User: Which surface of fluoroacetyl-CoA thioesterase, from the Terrabacteria group, does this nanobody cover?

Target sequence: MSVFATPALVGLMEKAALSSVEPLLEQGTTTVGTRVDVKHLAATPVGMTVVATSRLVEVDGKRLVFEVEARDNVDLVGMGIHERFIVKTESFIRRVEDKLPKN

Starting nanobody: QVQLQESGGGLVQPGGSLRLSCAASGRISSTDLMSWFRQAPGKEREFVAVALGGGGKPFYADSVQGRFTVSRDDAKNTVYLQMNSLKPEDTAVYYCAIFSGWIGDGDSPYWGQGTQVTVSA

Predicted starting complex, target first:
Amino acid sequence: MSVFATPALVGLMEKAALSSVEPLLEQGTTTVGTRVDVKHLAATPVGMTVVATSRLVEVDGKRLVFEVEARDNVDLVGMGIHERFIVKTESFIRRVEDKLPKN
Amino acid sequence: QVQLQESGGGLVQPGGSLRLSCAASGRISSTDLMSWFRQAPGKEREFVAVALGGGGKPFYADSVQGRFTVSRDDAKNTVYLQMNSLKPEDTAVYYCAIFSGWIGDGDSPYWGQGTQVTVSA
Repeated sequence: MSVFATPALVGLMEKAALSSVEPLLEQGTTTVGTRVDVKHLAATPVGMTVVATSRLVEVDGKRLVFEVEARDNVDLVGMGIHERFIVKTESFIRRVEDKLPKN
Repeated sequence: QVQLQESGGGLVQPGGSLRLSCAASGRISSTDLMSWFRQAPGKEREFVAVALGGGGKPFYADSVQGRFTVSRDDAKNTVYLQMNSLKPEDTAVYYCAIFSGWIGDGDSPYWGQGTQVTVSA
């Protein structure tokens, strides 16, 4: 039986945190993930819905700290801490693109 | 269900002060985010301030940092916005918004109906 993988759990929790804070950001900014410290507590069969939620618990300058959880309709599937950092979108993208070879 | 009612808006001269209140009815958790947004004519609604649950430090938009103070009284289910050193640019409808403390992708906050703040000589 295929089960919901831990990397997918982490991705779902990160998406919840990113989405939850987006309304609180100024135009031209976004957040990038900087730390994940989560536990995968229960198995979920592929095809069953898993819902992730987050709670913003600390803001320290540009650093944001979230509690994150995920549940299927039976169990608490995952929980932990996630950190994100506020960046200027254009500047961040340019710095990343500078790693690519030029044509 | 949660219903929100803002109050305290009005007309004020530049440099003046106003205090907004938003009372919530219904079930509110001390871990919910209690926040303020504003919308000026012809502009998108923008974030102003949020009081975090659990006693966390408030978070402000850069444009109001140092002039506005958000606070909450969990016993009264009320969030306040103290607005000092008001500028004509602060003229907008101010909305209270309550976000669930635990927010999933696609969740929406509860919104108030808004209160007008006008800063004019």

Expert: It covers a target helix bearing Lys15, Ser19 and Ser20, the following loop around Pro23 and Leu24, and neighbouring strands that include Thr53 to Val59 and Glu67 to Glu69. Each chain is numbered sequentially, with no antibody scheme. All structures and outcomes here are computed, not measured. Each mutant is built on the best design so far, the incumbent, and compared with it.

User: What happens with L33M in CDR1 and L52T in CDR2?

Expert: This mutant is predicted to bind far worse, so the starting design stays. The binder's Leu52 originally rests against target Leu56 and Glu58, while its Leu33 only grazes Leu56. The mutant cannot be placed reliably, leaving its contacts unknown. A smaller, polar threonine may cover the strand poorly, but either substitution could be responsible.

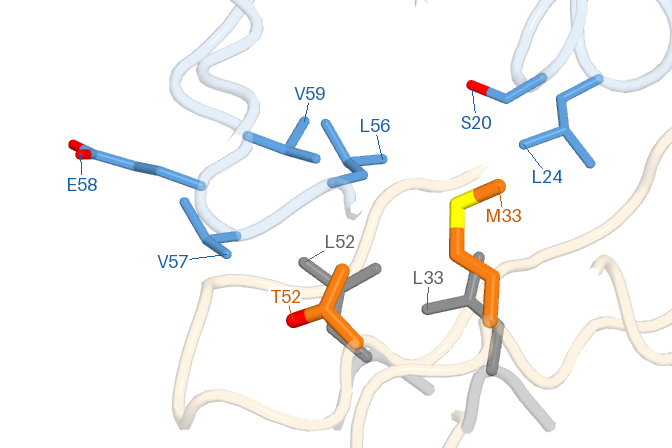
L33M and L52T near target Leu56 and Glu58, with old side chains in gray, new ones in orange and target residues in blue. Only one of the repeated predictions is pictured each time, with dashes for its possible hydrogen bonds; the description keeps to bonds found in a majority of the models.

User: And T31M in CDR1 with D105F in CDR3?

Expert: The pair comes out ahead in the prediction, and both substitutions are carried forward. Binder Met31 lies against target Arg55, as threonine did. Binder Phe105 gives up aspartate's salt bridge to target Lys15 and hydrogen bond to Ser19, and instead leans on both residues. More nonpolar contact may help, though neither substitution can be credited separately.

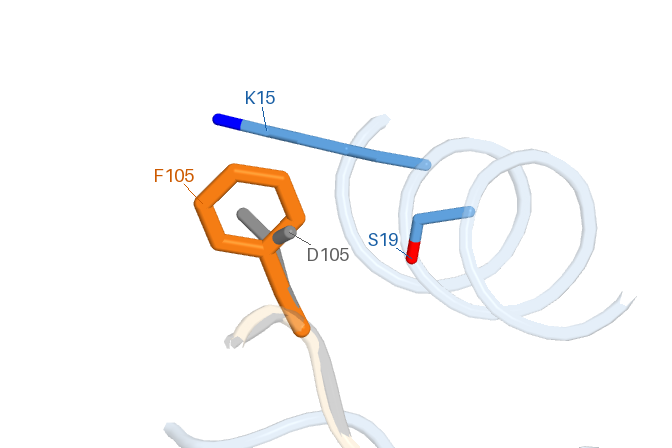
D105F beside target Lys15 and Ser19.

User: How does F99L in CDR3 fare?

Expert: It underperforms badly in silico and is dropped. Leucine still meets target Pro23, as phenylalanine did, and binder Glu44 even gains a hydrogen bond to target Gln27. These contacts do not explain the loss, although a flat aromatic face may fit the proline ring better than a branched side chain does.

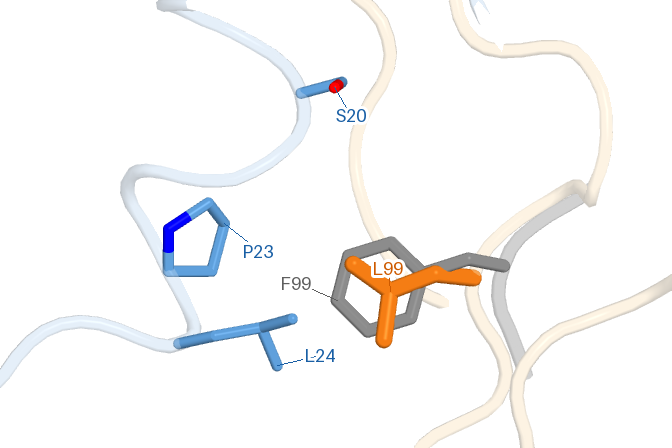
F99L near target Ser20, Pro23 and Leu24.

User: What about I103L with G104S, further along CDR3?

Expert: Predicted binding is reduced, so neither is kept. Like isoleucine, binder Leu103 touches target Ser20 and forms a backbone-to-backbone hydrogen bond with Ser54. Binder Gly104 skims target Ala52 and Thr53, and serine adds only faint contact with Ser19 and Val51. Altered branching or the loss of glycine's flexibility might strain the loop, but the contacts show no clear cause.

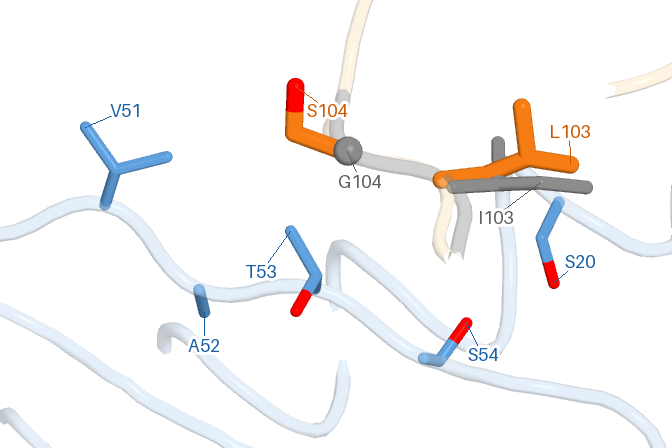
I103L and G104S by target Ser20 and the stretch from Val51 to Ser54.

User: What do M31W and F105Y do together?

Expert: Predicted binding is essentially unchanged, and the incumbent stays. Binder Trp31 keeps methionine's contact with target Arg55 and also reaches Val57. Binder Tyr105 sits against target Lys15 and Ser19 just as phenylalanine does. Together, the added bulk and hydroxyl bring no evident benefit.

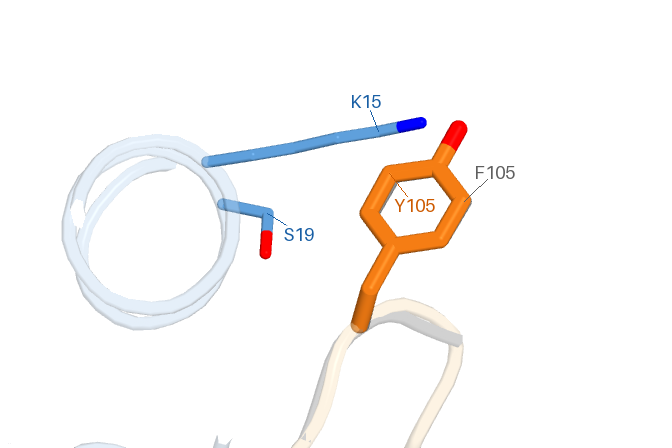
F105Y next to target Lys15 and Ser19.

User: And M31E alone?

Expert: It comes out about level in the prediction, so Met31 remains. Glutamate replaces methionine's packing against target Arg55 with a salt bridge, and binder Glu44 picks up a hydrogen bond to target Gln27. The charge pairing may only repay the cost of drawing the charged groups away from water.

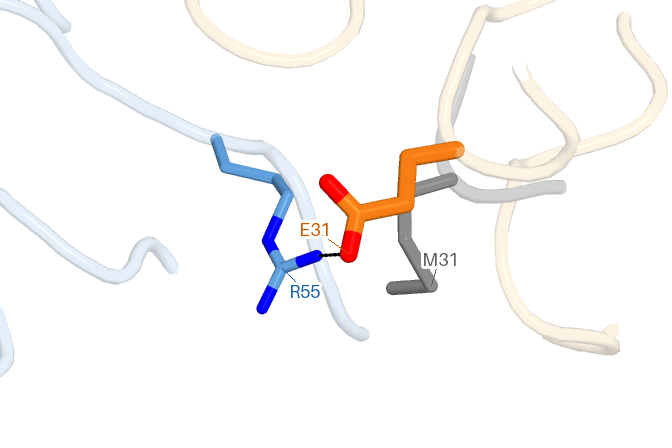
M31E beside target Arg55.

User: What comes of L52F with G104D?

Expert: The modelled interaction gets much weaker, and both are discarded. In the incumbent, Leu52 rests on target Leu56, and Gly104 brushes target Ala52 and Thr53. The mutant has no dependable binding position. The ring might crowd the strand, or aspartate might lack a partner for its charge, but the two effects cannot be separated.

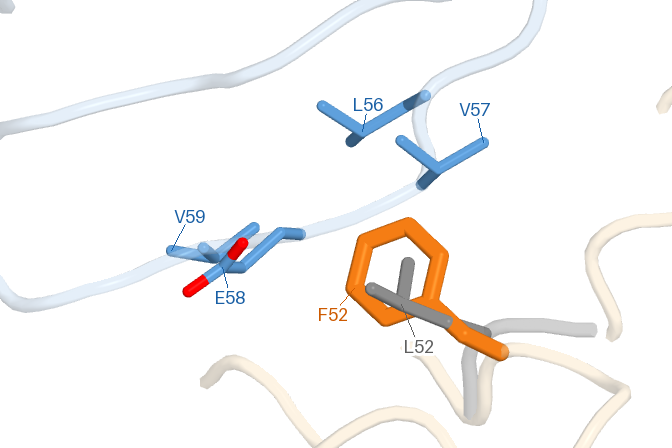
L52F overlaid on the incumbent's pose, near target Leu56 to Val59.

User: How about G101L in CDR3?

Expert: This mutant falls far behind in the prediction, so glycine stays. Binder Gly101 makes only glancing contact with target Ser54 and Arg55, yet with leucine no trustworthy complex emerges. There may be too little room for a bulky side chain, or the loop may need a shape that leucine disfavors.

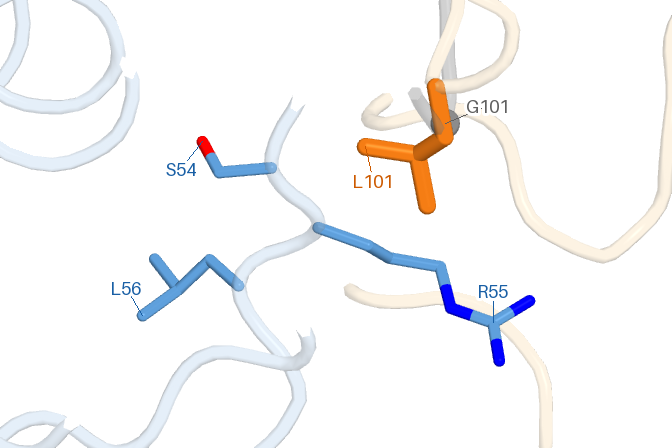
G101L superimposed on the incumbent's pose, by target Ser54, Arg55 and Leu56.

User: What is the result of L52I with W102H?

Expert: Predicted binding is sharply reduced, and the incumbent stands. The binder's Trp102, in CDR3, spreads across target Thr53 to Arg55 and Glu67 to Glu69, while its Leu52 meets target Leu56. The mutant's placement is uncertain. A smaller, more polar histidine plausibly cannot span those strands as tryptophan does, although L52I may also contribute.

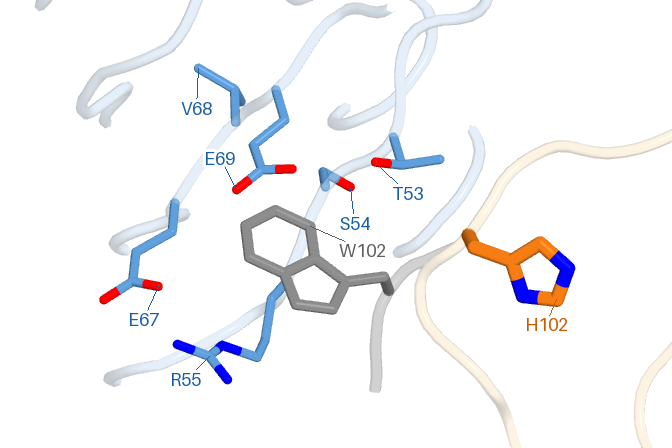
W102H laid onto the incumbent's pose, with target Thr53 to Arg55 and Glu67 to Glu69.

User: And F59M in CDR2?

Expert: It outperforms the incumbent in silico and takes its place. In the previous incumbent, Phe59 contacts target Val59, whereas methionine reaches both Val59 and Leu24. Binder Phe37 also gains contact with target Leu24, and binder Leu52 with target Val59. A flexible nonpolar chain seems to let this hydrophobic patch settle more closely.

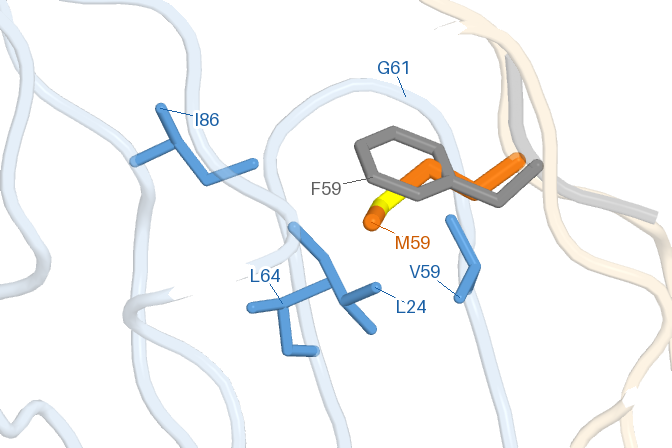
F59M among target Leu24, Val59, Leu64 and Ile86.

User: What does F105Q do?

Expert: The modelled interaction is about as strong as before, and Phe105 is retained. The binder's ring lies against target Lys15 and Ser19, whereas glutamine merely grazes target Ala52. Losing that packing at no clear cost suggests that this position does not need an aromatic ring.

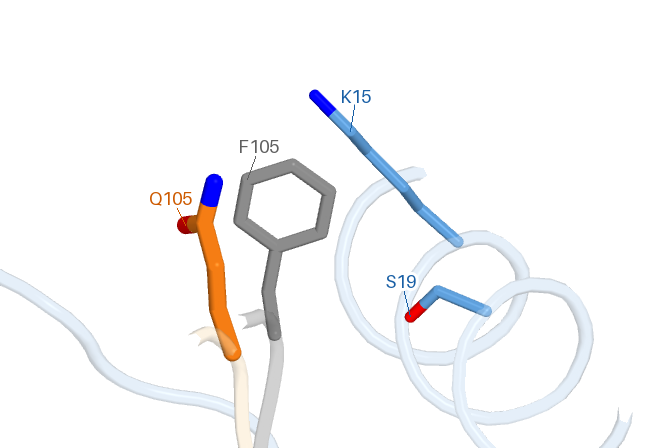
F105Q with target Lys15 and Ser19.

User: How does G101A compare?

Expert: It is predicted to bind about equally well and is not adopted. Where glycine only brushes target Ser54 and Arg55, alanine presses against Arg55, but binder Met31 loses its own contact with that arginine. A methyl group apparently fits, with one contact perhaps offsetting the other.

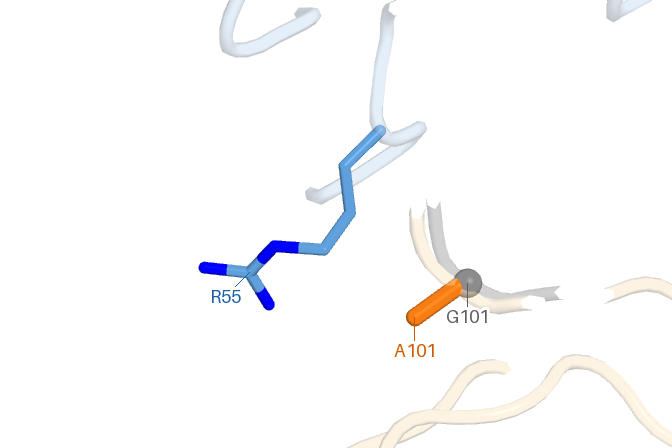
G101A next to target Arg55.

User: What about combining L52E and F99L?

Expert: The combination is predicted to bind worse and is set aside. Binder Glu52 has no stable contact, whereas leucine meets target Leu56, Glu58 and Val59. Binder Phe99 covers target Pro23 and Leu24, but Leu99 meets Ser20, Val21, Leu24 and Leu56 as the nanobody shifts.

The binder's Met31, Phe37 and Phe47 let go of target Arg55, Pro23 and Leu24, respectively, while its Leu33, Phe47 and Pro109 pick up target Leu24, Glu26 and Pro23. Glutamate may be unwelcome on nonpolar surface near target Glu58, but the shift cannot be assigned to one substitution.

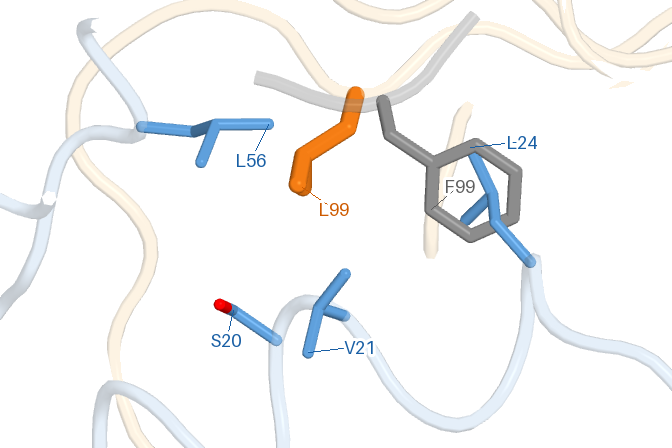
F99L near target Ser20, Val21, Leu24 and Leu56, with the old binder laid onto the new pose.

User: And G101L on the present incumbent?

Expert: It again underperforms by a wide margin in silico, and Gly101 stays. Glycine's light touch on target Ser54 and Arg55 gives way to a complex that cannot be modelled with confidence. Since alanine is tolerated, a size limit is likelier than a strict need for glycine.

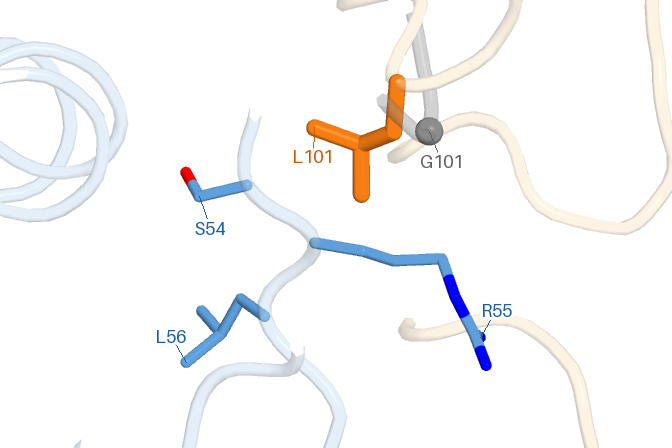
G101L overlaid on the incumbent's pose, alongside target Ser54 to Leu56.

User: What happens with I103P?

Expert: Predicted binding is greatly reduced, so proline is rejected. Binder Ile103 rests on target Ser20 and hydrogen-bonds through its backbone to that of target Ser54. No reliable arrangement is found for the mutant. Proline lacks an amide hydrogen and restricts the backbone, so it probably disrupts this pairing.

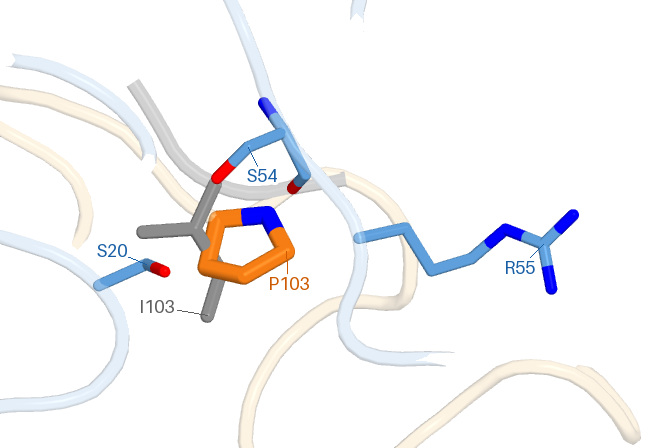
I103P near target Ser20, Ser54 and Arg55.

User: What happens with I103Y?

Expert: The modelled interaction gets stronger, making this mutant the incumbent. Binder Tyr103 preserves the backbone bond to target Ser54 and the contact with Ser20, and extends to Ala16 and Ser19. Its ring likely helps by covering small side chains on the helix while the backbone stays attached to the strand.

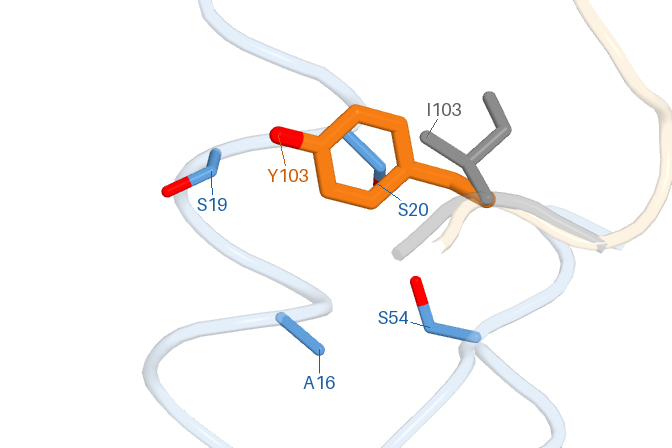
I103Y with target Ala16, Ser19, Ser20 and Ser54.

User: How do K57V and M59N in CDR2 fare?

Expert: They come out far behind in the prediction, and neither is kept. Binder Lys57 forms a salt bridge with target Asp60, while valine finds no lasting partner. Binder Asn59 retains target Val59 but loses methionine's contact with Leu24, and binder Leu52 loses target Glu58 and Val59. The missing charge pair, a polar amide in the hydrophobic patch, or both could account for this.

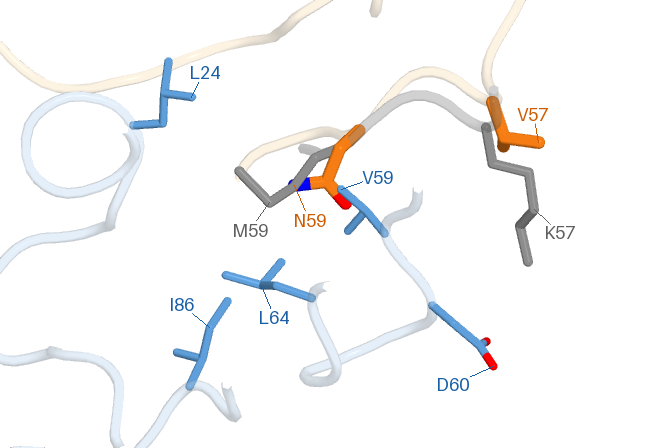
K57V and M59N around target Leu24, Val59 and Asp60.

User: What about G104K with F105I?

Expert: Predicted binding is improved, and both join the incumbent. Binder Lys104 lies against target Val51, where glycine only skimmed Ala52 and Thr53. Binder Ile105 contacts target Lys15 and Ala16, whereas Phe105 in the preceding incumbent rests on Ser19. Lysine shows no salt bridge, so the gain may come from hydrocarbon packing by either side chain or both.

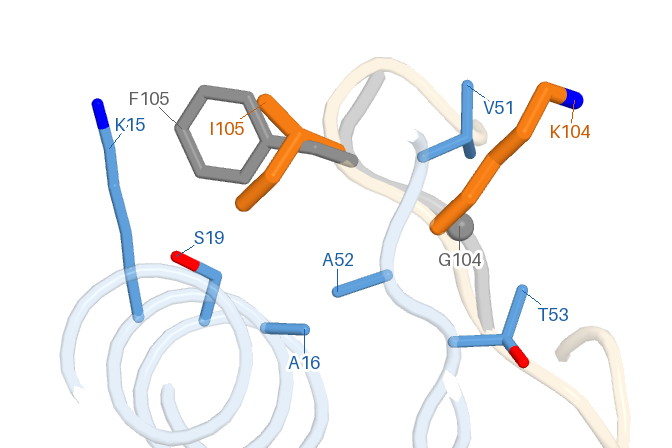
G104K and F105I near target Lys15, Ala16, Ser19 and Val51.

User: And Y103L?

Expert: It underperforms in silico, so Tyr103 stays. Leucine keeps the backbone bond to target Ser54 and the contact with Ser20, but loses tyrosine's reach to Ala16 and Ser19. This supports the inference that broader coverage of the helix is what tyrosine contributes.

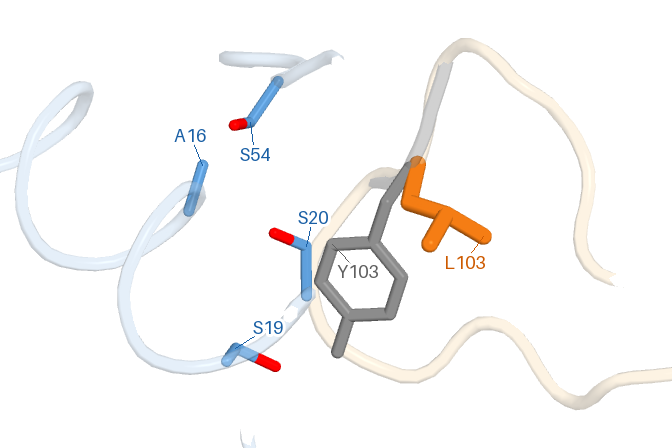
Y103L beside target Ala16, Ser19, Ser20 and Ser54.

User: Which design is best overall?

Expert: The one carrying T31M, F59M, I103Y, G104K and D105I relative to the start. It is predicted to bind far better than the starting nanobody, and its interface is modelled with confidence.

Its sequence: QVQLQESGGGLVQPGGSLRLSCAASGRISSMDLMSWFRQAPGKEREFVAVALGGGGKPMYADSVQGRFTVSRDDAKNTVYLQMNSLKPEDTAVYYCAIFSGWYKIGDSPYWGQGTQVTVSA

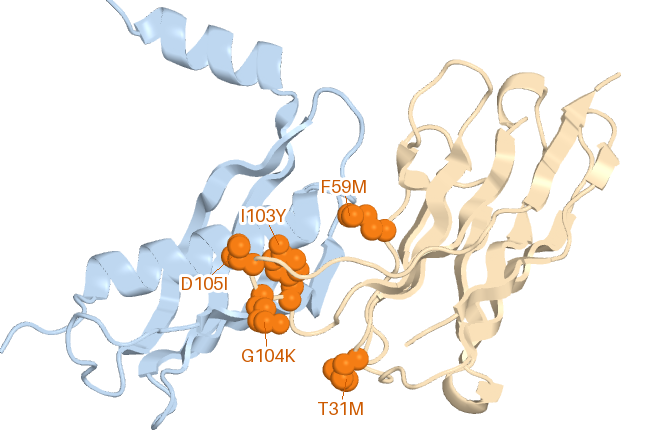
The whole final complex, with the target in pale blue, the binder in pale orange and side chains that differ from the start as orange spheres.

User: So what does this target want from a binder?

Expert: The predictions favor nonpolar cover over target Pro23, Leu24, Leu56 and Val59. The binder supplies it through framework Phe37 and Phe47, Leu52, a flexible Met59 and an aromatic Phe99. In CDR3, Trp102 spans the target's strands, and Tyr103 covers the helix while its backbone pairs with target Ser54. Binder Lys104 and Ile105 are favored as a pair. Keeping the binder's Leu52, Lys57 and Trp102 looks prudent, although each is changed only alongside another residue.

Binder positions 31 and 105 accept varied side chains, and a salt bridge to target Arg55 brings no clear predicted gain. The predictions favor keeping binder position 101 as small as glycine or alanine, and avoiding leucine at 99 and proline or leucine at 103. Less certainly, they also argue against polar replacements at 52 and 59.